# Designing a minibinder against enamine deaminase RidA

The target is enamine deaminase RidA.

Target sequence: MRPDSATTLRPATGASKLRFINPPGLYDPRANGYTHVVVAPAQSRTVFVAGQGGENAAGQLVPDFGEQLRQAFTNLRMALAGAGASVHDVAKLTVLVVDHTEQRLALFSQAARSLWPDGAAPACTLIPVPRLALDGMLIEIEATAVVPA

Starting binder sequence: SRRERQDRTAARLASEFDQMVTAFRRARREGLGGDPDRMLAEIADDLAQEVFQGKITREQAEALLERRRARLAQ

Modelled complex:
């Protein structure tokens, strides 16, 4: 059910129309920073964003996982902006983590909750992996976004 | 010092937001769509978190936001 937004007089055009659904019978994923199901509208453009690592502007991978996570989301946001999209247009994330632990899960979940503070976070799969493309790369975030046609 | 760290954070955010806004405006000119109010709201949410965490001051956040608001209004 869509929240009542009668006090928000936004134009219909240009607004994200993704529907975020947590069906009854599944555990509540909001504390973990994601949504079980995201539905795209019938007339939309799909934006495929290549996986973003934690390289800074100089191309360097700082060894701290928390800093790579912050930088990977920054890089994702820059890529989305290049397609005229924002984080609120993201329907699905795939997250690849080297040396995954539940502490790294908690850091990711906190970052996701910060980016989507209203709880409209994308669907998400987190996959522990043995390594990524570069030595020292600890995280990679791939996104599929959906924007109005 | 705390002030020096806050200044470095504000400068990093300014650079990152300028790159985002430049890319977004180019995408719009090329017909890829996009809602500048939604982009500005994303920036505002990010700045609010940076202030809450003490990484920048409210005054720094307001200045960063207003400059991007002006760029997105053009």
């Amino acid at each position: 059910m869509r929240p009542d937004s009668a006090t928000t007089l936004r134009p219909a055009t240009g607004a994200s129309k993704l529907r975020f659904i947590n069906p009854p019978g599944l555990y509540d994923p909001r504390a973990n920073g994601y949504t079980h199901v995201v539905v795209a509208p019938a007339q939309s453009r799909t934006v495929f964003v290549a996986g973003q690592g934690g390289e800074n502007a100089a191309g360097q991978l700082v060894p701290d996982f928390g800093e790579q996570l912050r930088q990977a989301f920054t890089n994702l946001r820059m890529a989305l902006a290049g397609a005229g999209a924002s984080v609120h247009d993201v329907a699905k994330l795939t997250v690849l983590v080297v040396d995954h632990t539940e502490q790294r899960l908690a850091l990711f979940s906190q970052a996701a909750r910060s980016l989507w503070p209203d709880g409209a976070a994308p669907a998400c799969t987190l996959i522990p992996v043995p390594r990524l493309a570069l030595d020292g790369m600890l995280i990679e975030i791939e996104a599929t976004a959906v924007v109005p046609a | 010092s705390r002030r020096e760290r806050q200044d470095r954070t504000a400068a990093r955010l300014a650079s990152e937001f300028d790159q985002m806004v430049t890319a977004f405006r180019r995408a719009r000119r090329e017909g890829l769509g996009g809602d500048p109010d939604r982009m500005l709201a994303e920036i505002a949410d990010d700045l609010a978190q940076e202030v809450f965490q003490g990484k920048i001051t409210r005054e720094q956040a307001e200045a960063l936001l207003e400059r991007r608001r002006a760029r997105l209004a053009q």

Nothing here has been measured: every structure and every effect on binding is a computed prediction.

1. Does the E42Y swap make the binder less sticky toward the target? Yes, it is predicted to be less sticky. E42, in the binder's second helix, forms a salt bridge with target R77, hydrogen-bonds to the backbone of target V87 and packs against both. With tyrosine there, no reliable bound arrangement emerges. A bulky, neutral ring probably cannot replace a carboxylate that serves two polar partners. The starting design remains the running best.

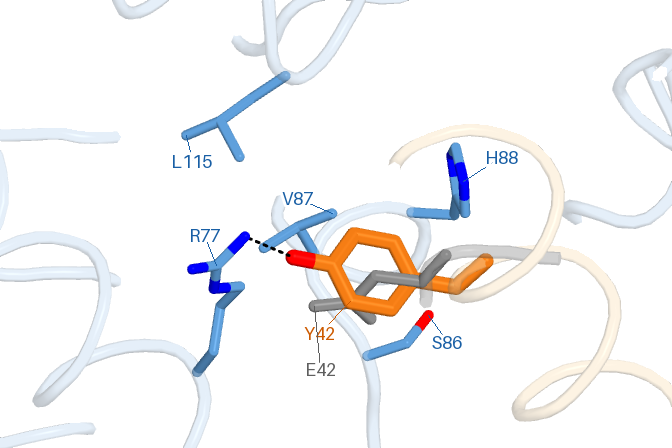
E42Y is shown with target R77, S86, V87, H88 and L115, with the old side chain gray, the new one orange and the target's residues blue. Only one of the repeated predictions is pictured each time, with dashes for its possible hydrogen bonds; some don't hold up in repeat predictions, and the text doesn't count them.

2. Suppose you have budget only for variants that improve binding: does A27V qualify? It doesn't; predicted binding falls sharply. A27, in the binder's first helix, rests against target A83 at the end of a helix, and the valine variant cannot be placed on the target with confidence. Valine adds just two methyl groups, which suggests there is almost no spare room here.

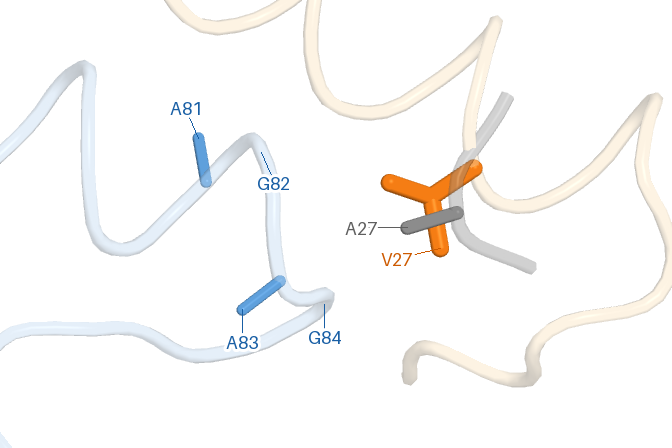
A27V is shown beside target A81, G82, A83 and G84.

3. How does F17K stack up against the running best? Far behind it in predicted binding. F17, in the binder's first helix, only grazes target R77, yet the lysine variant finds no convincing way to dock. That faint contact hardly explains the loss. The ring may support the binder's own fold, and a positive charge near target R77 may add repulsion.

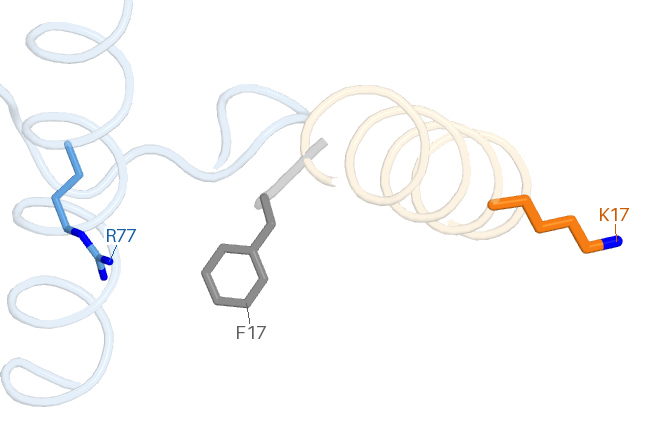
F17K is shown near target R77, with the variant laid onto the earlier design's pose.

4. How would you characterise the effect of R38E? Neutral: modelled binding is essentially unaltered. R38, in the binder's second helix, packs against target S16 and H88, whereas glutamate only brushes target T13 through S16, S86 and H88. Meanwhile, binder D45 gains a salt bridge with target R2, which may offset the looser packing. The swap is not kept.

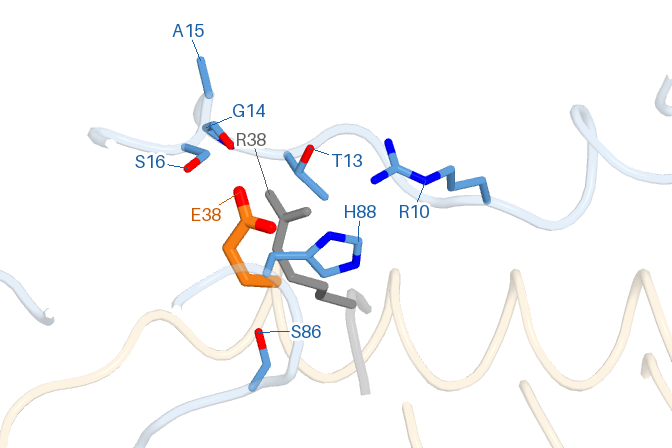
R38E is shown with target R10, T13 through S16, S86 and H88.

5. With L32N, does the binder lose some of its grip? Yes, its predicted grip is weaker. L32, in the loop after the binder's first helix, lies against target A83 and makes a backbone hydrogen bond to target R45. Asparagine still hydrogen-bonds to that arginine but gives up the packing. Contacts appear elsewhere, including a backbone hydrogen bond between binder G34 and target G84, but they apparently do not repay the lost hydrophobic contact. Leucine stays.

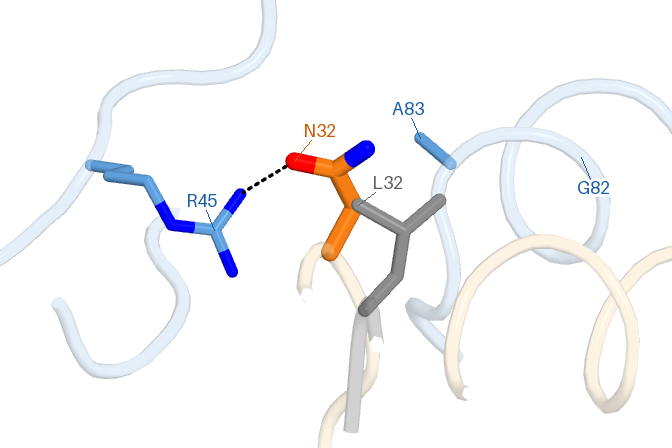
L32N is shown with target R45, G82 and A83.

6. If only improvements earn a place, does the combination of M20V, E42D and Q49P get one? It doesn't; computed binding goes down. In the binder's first helix, V20 retains methionine's packing against target R77 and M78. In the second, D42 keeps the salt bridge with target R77 but loses the hydrogen bond to the target V87 backbone, and P49 scarcely reaches target S114, where glutamine packs. A new hydrogen bond from binder D45 to target H88 does not rescue the variant. Aspartate's shorter reach and proline's strain on a helix are both plausible causes, but neither is isolated.

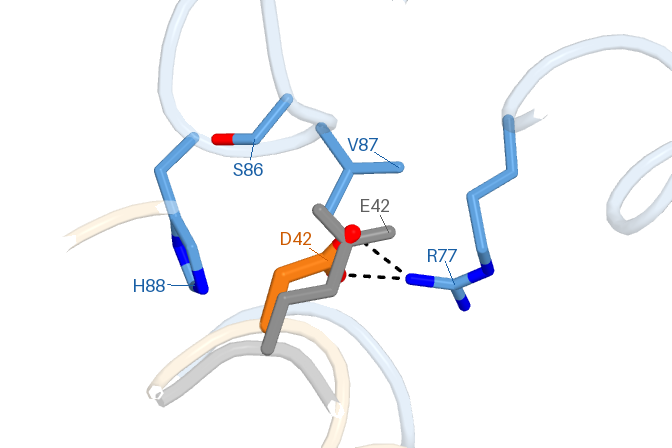
E42D is shown with target R77, S86, V87 and H88.

7. Where does M20P stand relative to the running best? Far behind, according to the prediction. Binder M20 lies across target R77 and M78, and with proline there is no dependable bound pose. Proline removes the long, flexible side chain and lacks the backbone NH that a helix needs for hydrogen bonding, so it probably disturbs both the contact and the first helix itself.

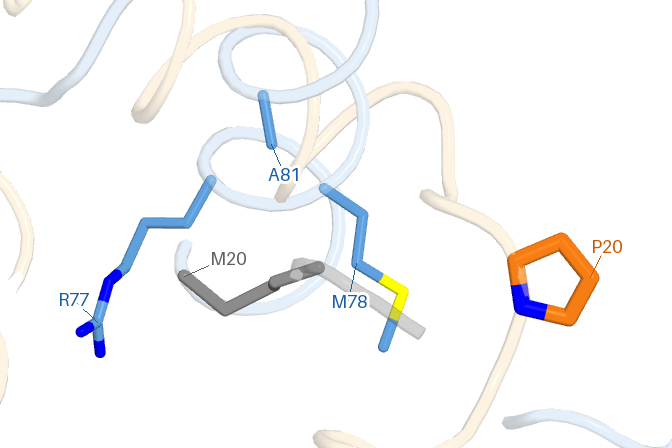
M20P is shown with target R77, M78 and A81, with the variant laid onto the earlier design's pose.

8. What is the effect of Q49D on binding? Neutral: the prediction hardly moves. Q49, in the binder's second helix, packs against target S114, and aspartate hydrogen-bonds to that serine instead. Binder R38 also loses its packing against target H88. An exposed hydrogen bond competes with water, which may be why this one brings no net gain. The swap is left behind.

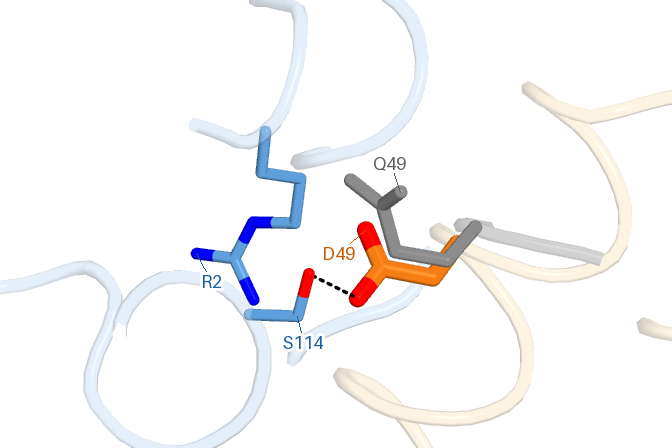
Q49D is shown with target R2 and S114.

9. Is the binder less sticky with E4R? No, it is predicted to be about equally sticky. Position 4 lies near the start of the binder's first helix, and neither side chain makes lasting contact with the target. Even a charge reversal seems to matter little this far from the interface, and the running best is unchanged.

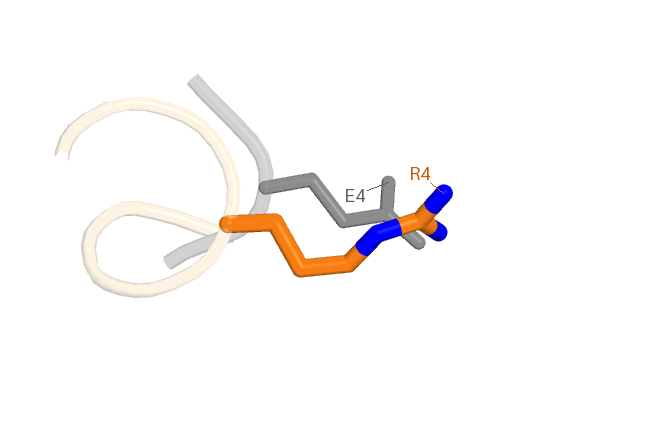
E4R is shown with no target residue close enough to be drawn.

10. On a budget reserved for better binders, is E16R worth making? It isn't; predicted binding is flat. E16, in the binder's first helix, forms a salt bridge with target R70 and packs against target T74 and M78. Arginine loses these contacts and sits near the like charge of target R77. Elsewhere, binder R12 moves away from target R70, easing another like-charge pairing, binder F24 and G34 gain contacts with target A85 and G84, and binder L32 loses its hydrogen bond to target R45. These gains and losses may roughly cancel.

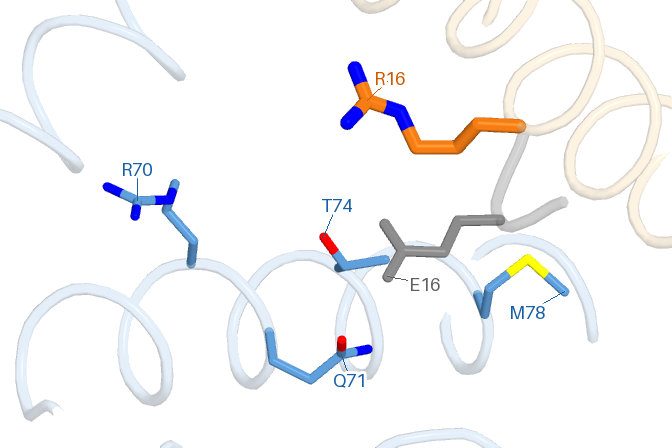
E16R is shown with target R70, Q71, T74 and M78.

11. How does A23Q compare with the running best? Roughly level in modelled binding. A23, in the binder's first helix, sits against target A81, and so does glutamine. The position evidently has room for a longer side chain, but this polar one finds no additional partner and is not carried forward.

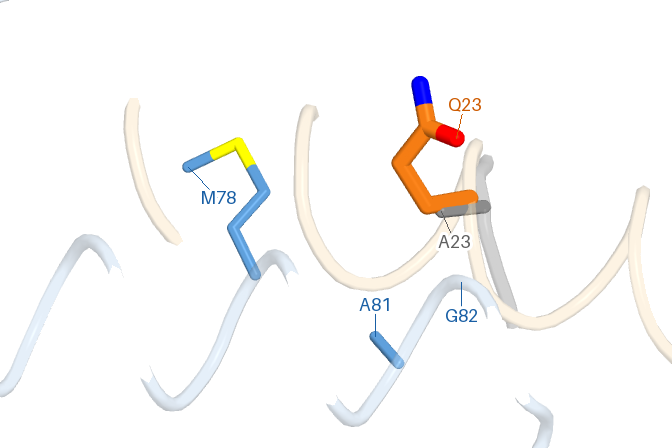
A23Q is shown with target M78, A81 and G82.

12. How would you describe the effect of A27K? Strongly unfavourable: predicted binding suffers badly. Binder A27 fits against target A83, while the lysine variant yields no trustworthy complex. Lysine is more flexible than valine but fares similarly, so size seems a likelier problem than branching alone.

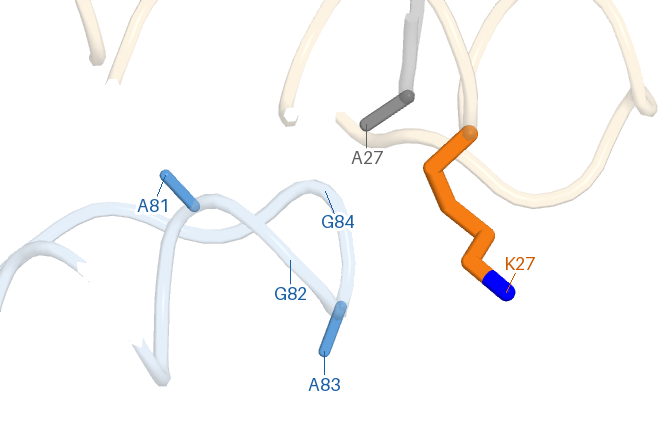
A27K is shown beside target A81, G82, A83 and G84.

13. Does A23L leave the binder less sticky? No, it is predicted to become stickier. Leucine keeps alanine's contact with target A81 and also reaches target M78. Since glutamine brings no gain at the same position, the benefit probably comes from hydrophobic bulk that suits the methionine. A23L is carried forward in the new running best.

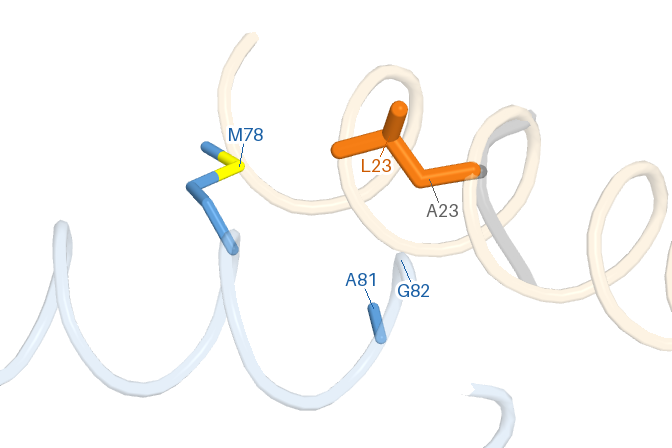
A23L is shown with target M78, A81 and G82.

14. Does A27Y make the cut if you can afford only gains? It doesn't; expected binding drops steeply. In place of alanine's close fit against target A83, tyrosine leaves the binder with no well-defined position on the target. Branched, charged and aromatic replacements now give the same result, and all are larger than alanine, which points to crowding.

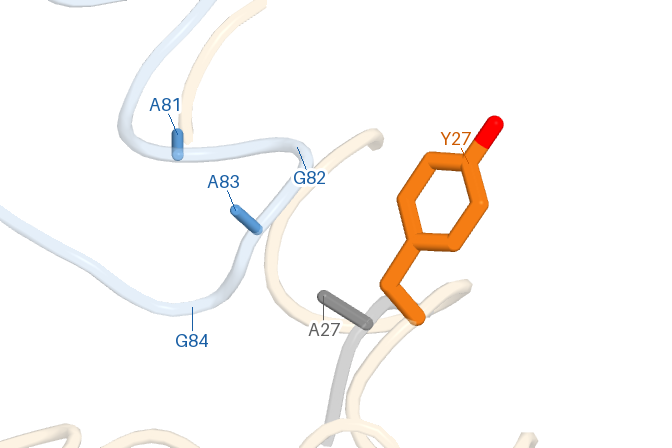
A27Y is shown beside target A81, G82, A83 and G84.

15. How does E62R measure up to the running best? The two are about level in predicted binding. Position 62, in the binder's third helix, only skims target L9 with either side chain. A glancing contact with an uncharged residue offers little reason to prefer either charge, and glutamate stays.

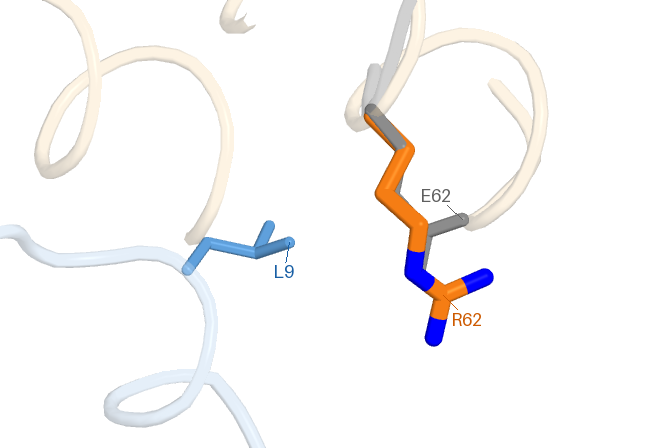
E62R is shown near target L9.

16. What does F17W do to binding? It is favourable: computed binding improves. Where binder F17 only grazes target R77, tryptophan packs against it, although binder A41 loses a contact with target R10. Broad aromatic rings pair well with arginine, which may explain the gain in this setting, and tryptophan preserves the hydrophobic bulk that lysine lacks. F17W joins A23L in the running best.

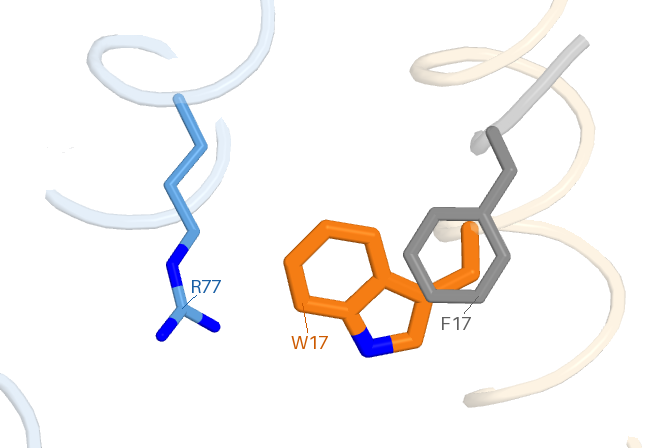
F17W is shown with target R77.

17. With A41S, D45N and Q49F together, does the binder become less sticky? No, the prediction is that it becomes stickier. All three lie in the binder's second helix. S41 hydrogen-bonds to target H88, where alanine has no stable contact. N45 packs against target P117 just as aspartate does, but without the charge. F49 keeps glutamine's contact with target S114 and extends to target Q110. The new hydrogen bond and wider packing may both help, but no single swap can take the credit. All three are carried forward.

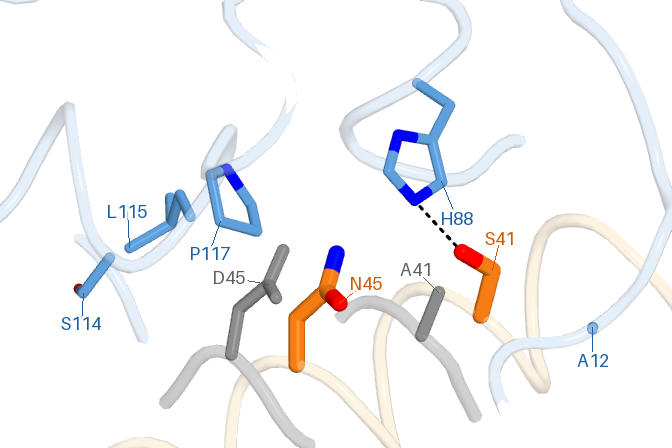
D45N and A41S are shown with target A12, H88, S114, L115 and P117.

18. If you pay only for improved binding, does W17F, which restores the original residue, qualify? It qualifies; predicted binding goes up. Phenylalanine again only brushes target R77, giving up tryptophan's packing, and binder R38 loses contact with target S16. However, binder R12 now packs against target R70, and binder E16 against target M78. The contacts do not fully explain the reversal; perhaps the altered second helix changes which ring lets the binder settle best. F17 returns in the new running best.

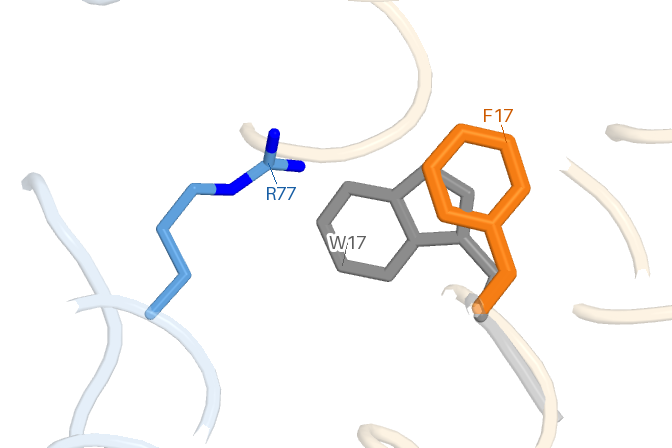
W17F is shown with target R77.

19. How does a variant with E16A, E62D and L65S stack up against the running best? Far behind it in predicted binding. Binder A16 loses the salt bridge with target R70 and the packing against target T74 and M78. In the binder's third helix, D62 loses faint contacts with target T8 and L9, and S65 loses leucine's packing against target L9. Binder R12, R38 and L40 also shed contacts. Since positions 16 and 62 each tolerate arginine, L65S is a reasonable suspect, but the three effects cannot be separated. None of these swaps is kept.

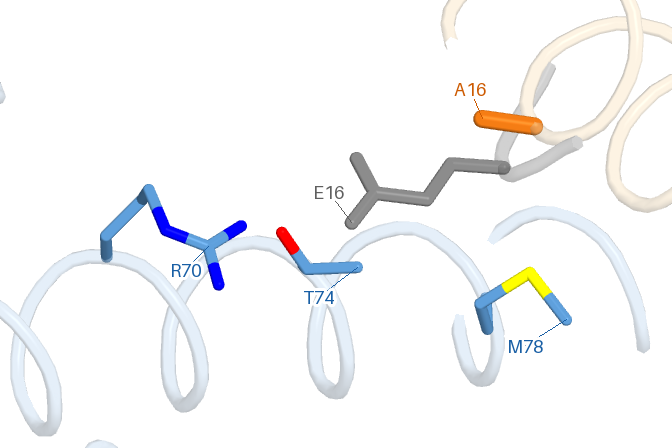
E16A is shown with target R70, T74 and M78.

The best design overall is variant 18. It carries A23L, A41S, D45N and Q49F, has a confidently modelled interface and is predicted to bind far better than the start.

Final binder sequence: SRRERQDRTAARLASEFDQMVTLFRRARREGLGGDPDRMLSEIANDLAFEVFQGKITREQAEALLERRRARLAQ

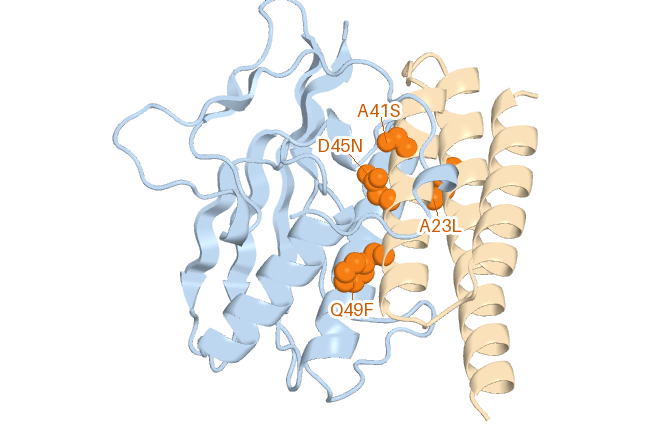
The whole final complex is shown with the target pale blue, the binder pale orange and the side chains that differ from the start as orange spheres.

The predictions favour a binder whose first helix fits closely along the target helix from R70 to A83. On the binder, this means methionine at 20, a hydrophobic leucine at 23 to reach target M78, and a small alanine at 27, followed by loop residue L32 against target A83. Binder position 17 favours an aromatic ring, with the better choice depending on the surrounding sequence.

In the binder's second helix, the predictions favour glutamate at 42, which reaches both target R77 and the target V87 backbone, while binder D46 forms another salt bridge with that arginine. Binder S41, N45 and F49 are favoured as a group, placing polar side chains by target H88 and P117 and a ring against target Q110 and S114. Binder E16 and L65 are prudent to retain, though neither is shown to be essential alone.

The swaps to avoid are anything larger than alanine at 27, lysine at 17, proline within the contacting helices, asparagine at 32 and tyrosine at 42. Reversing the charge at binder position 4, 16, 38 or 62 brings no predicted gain.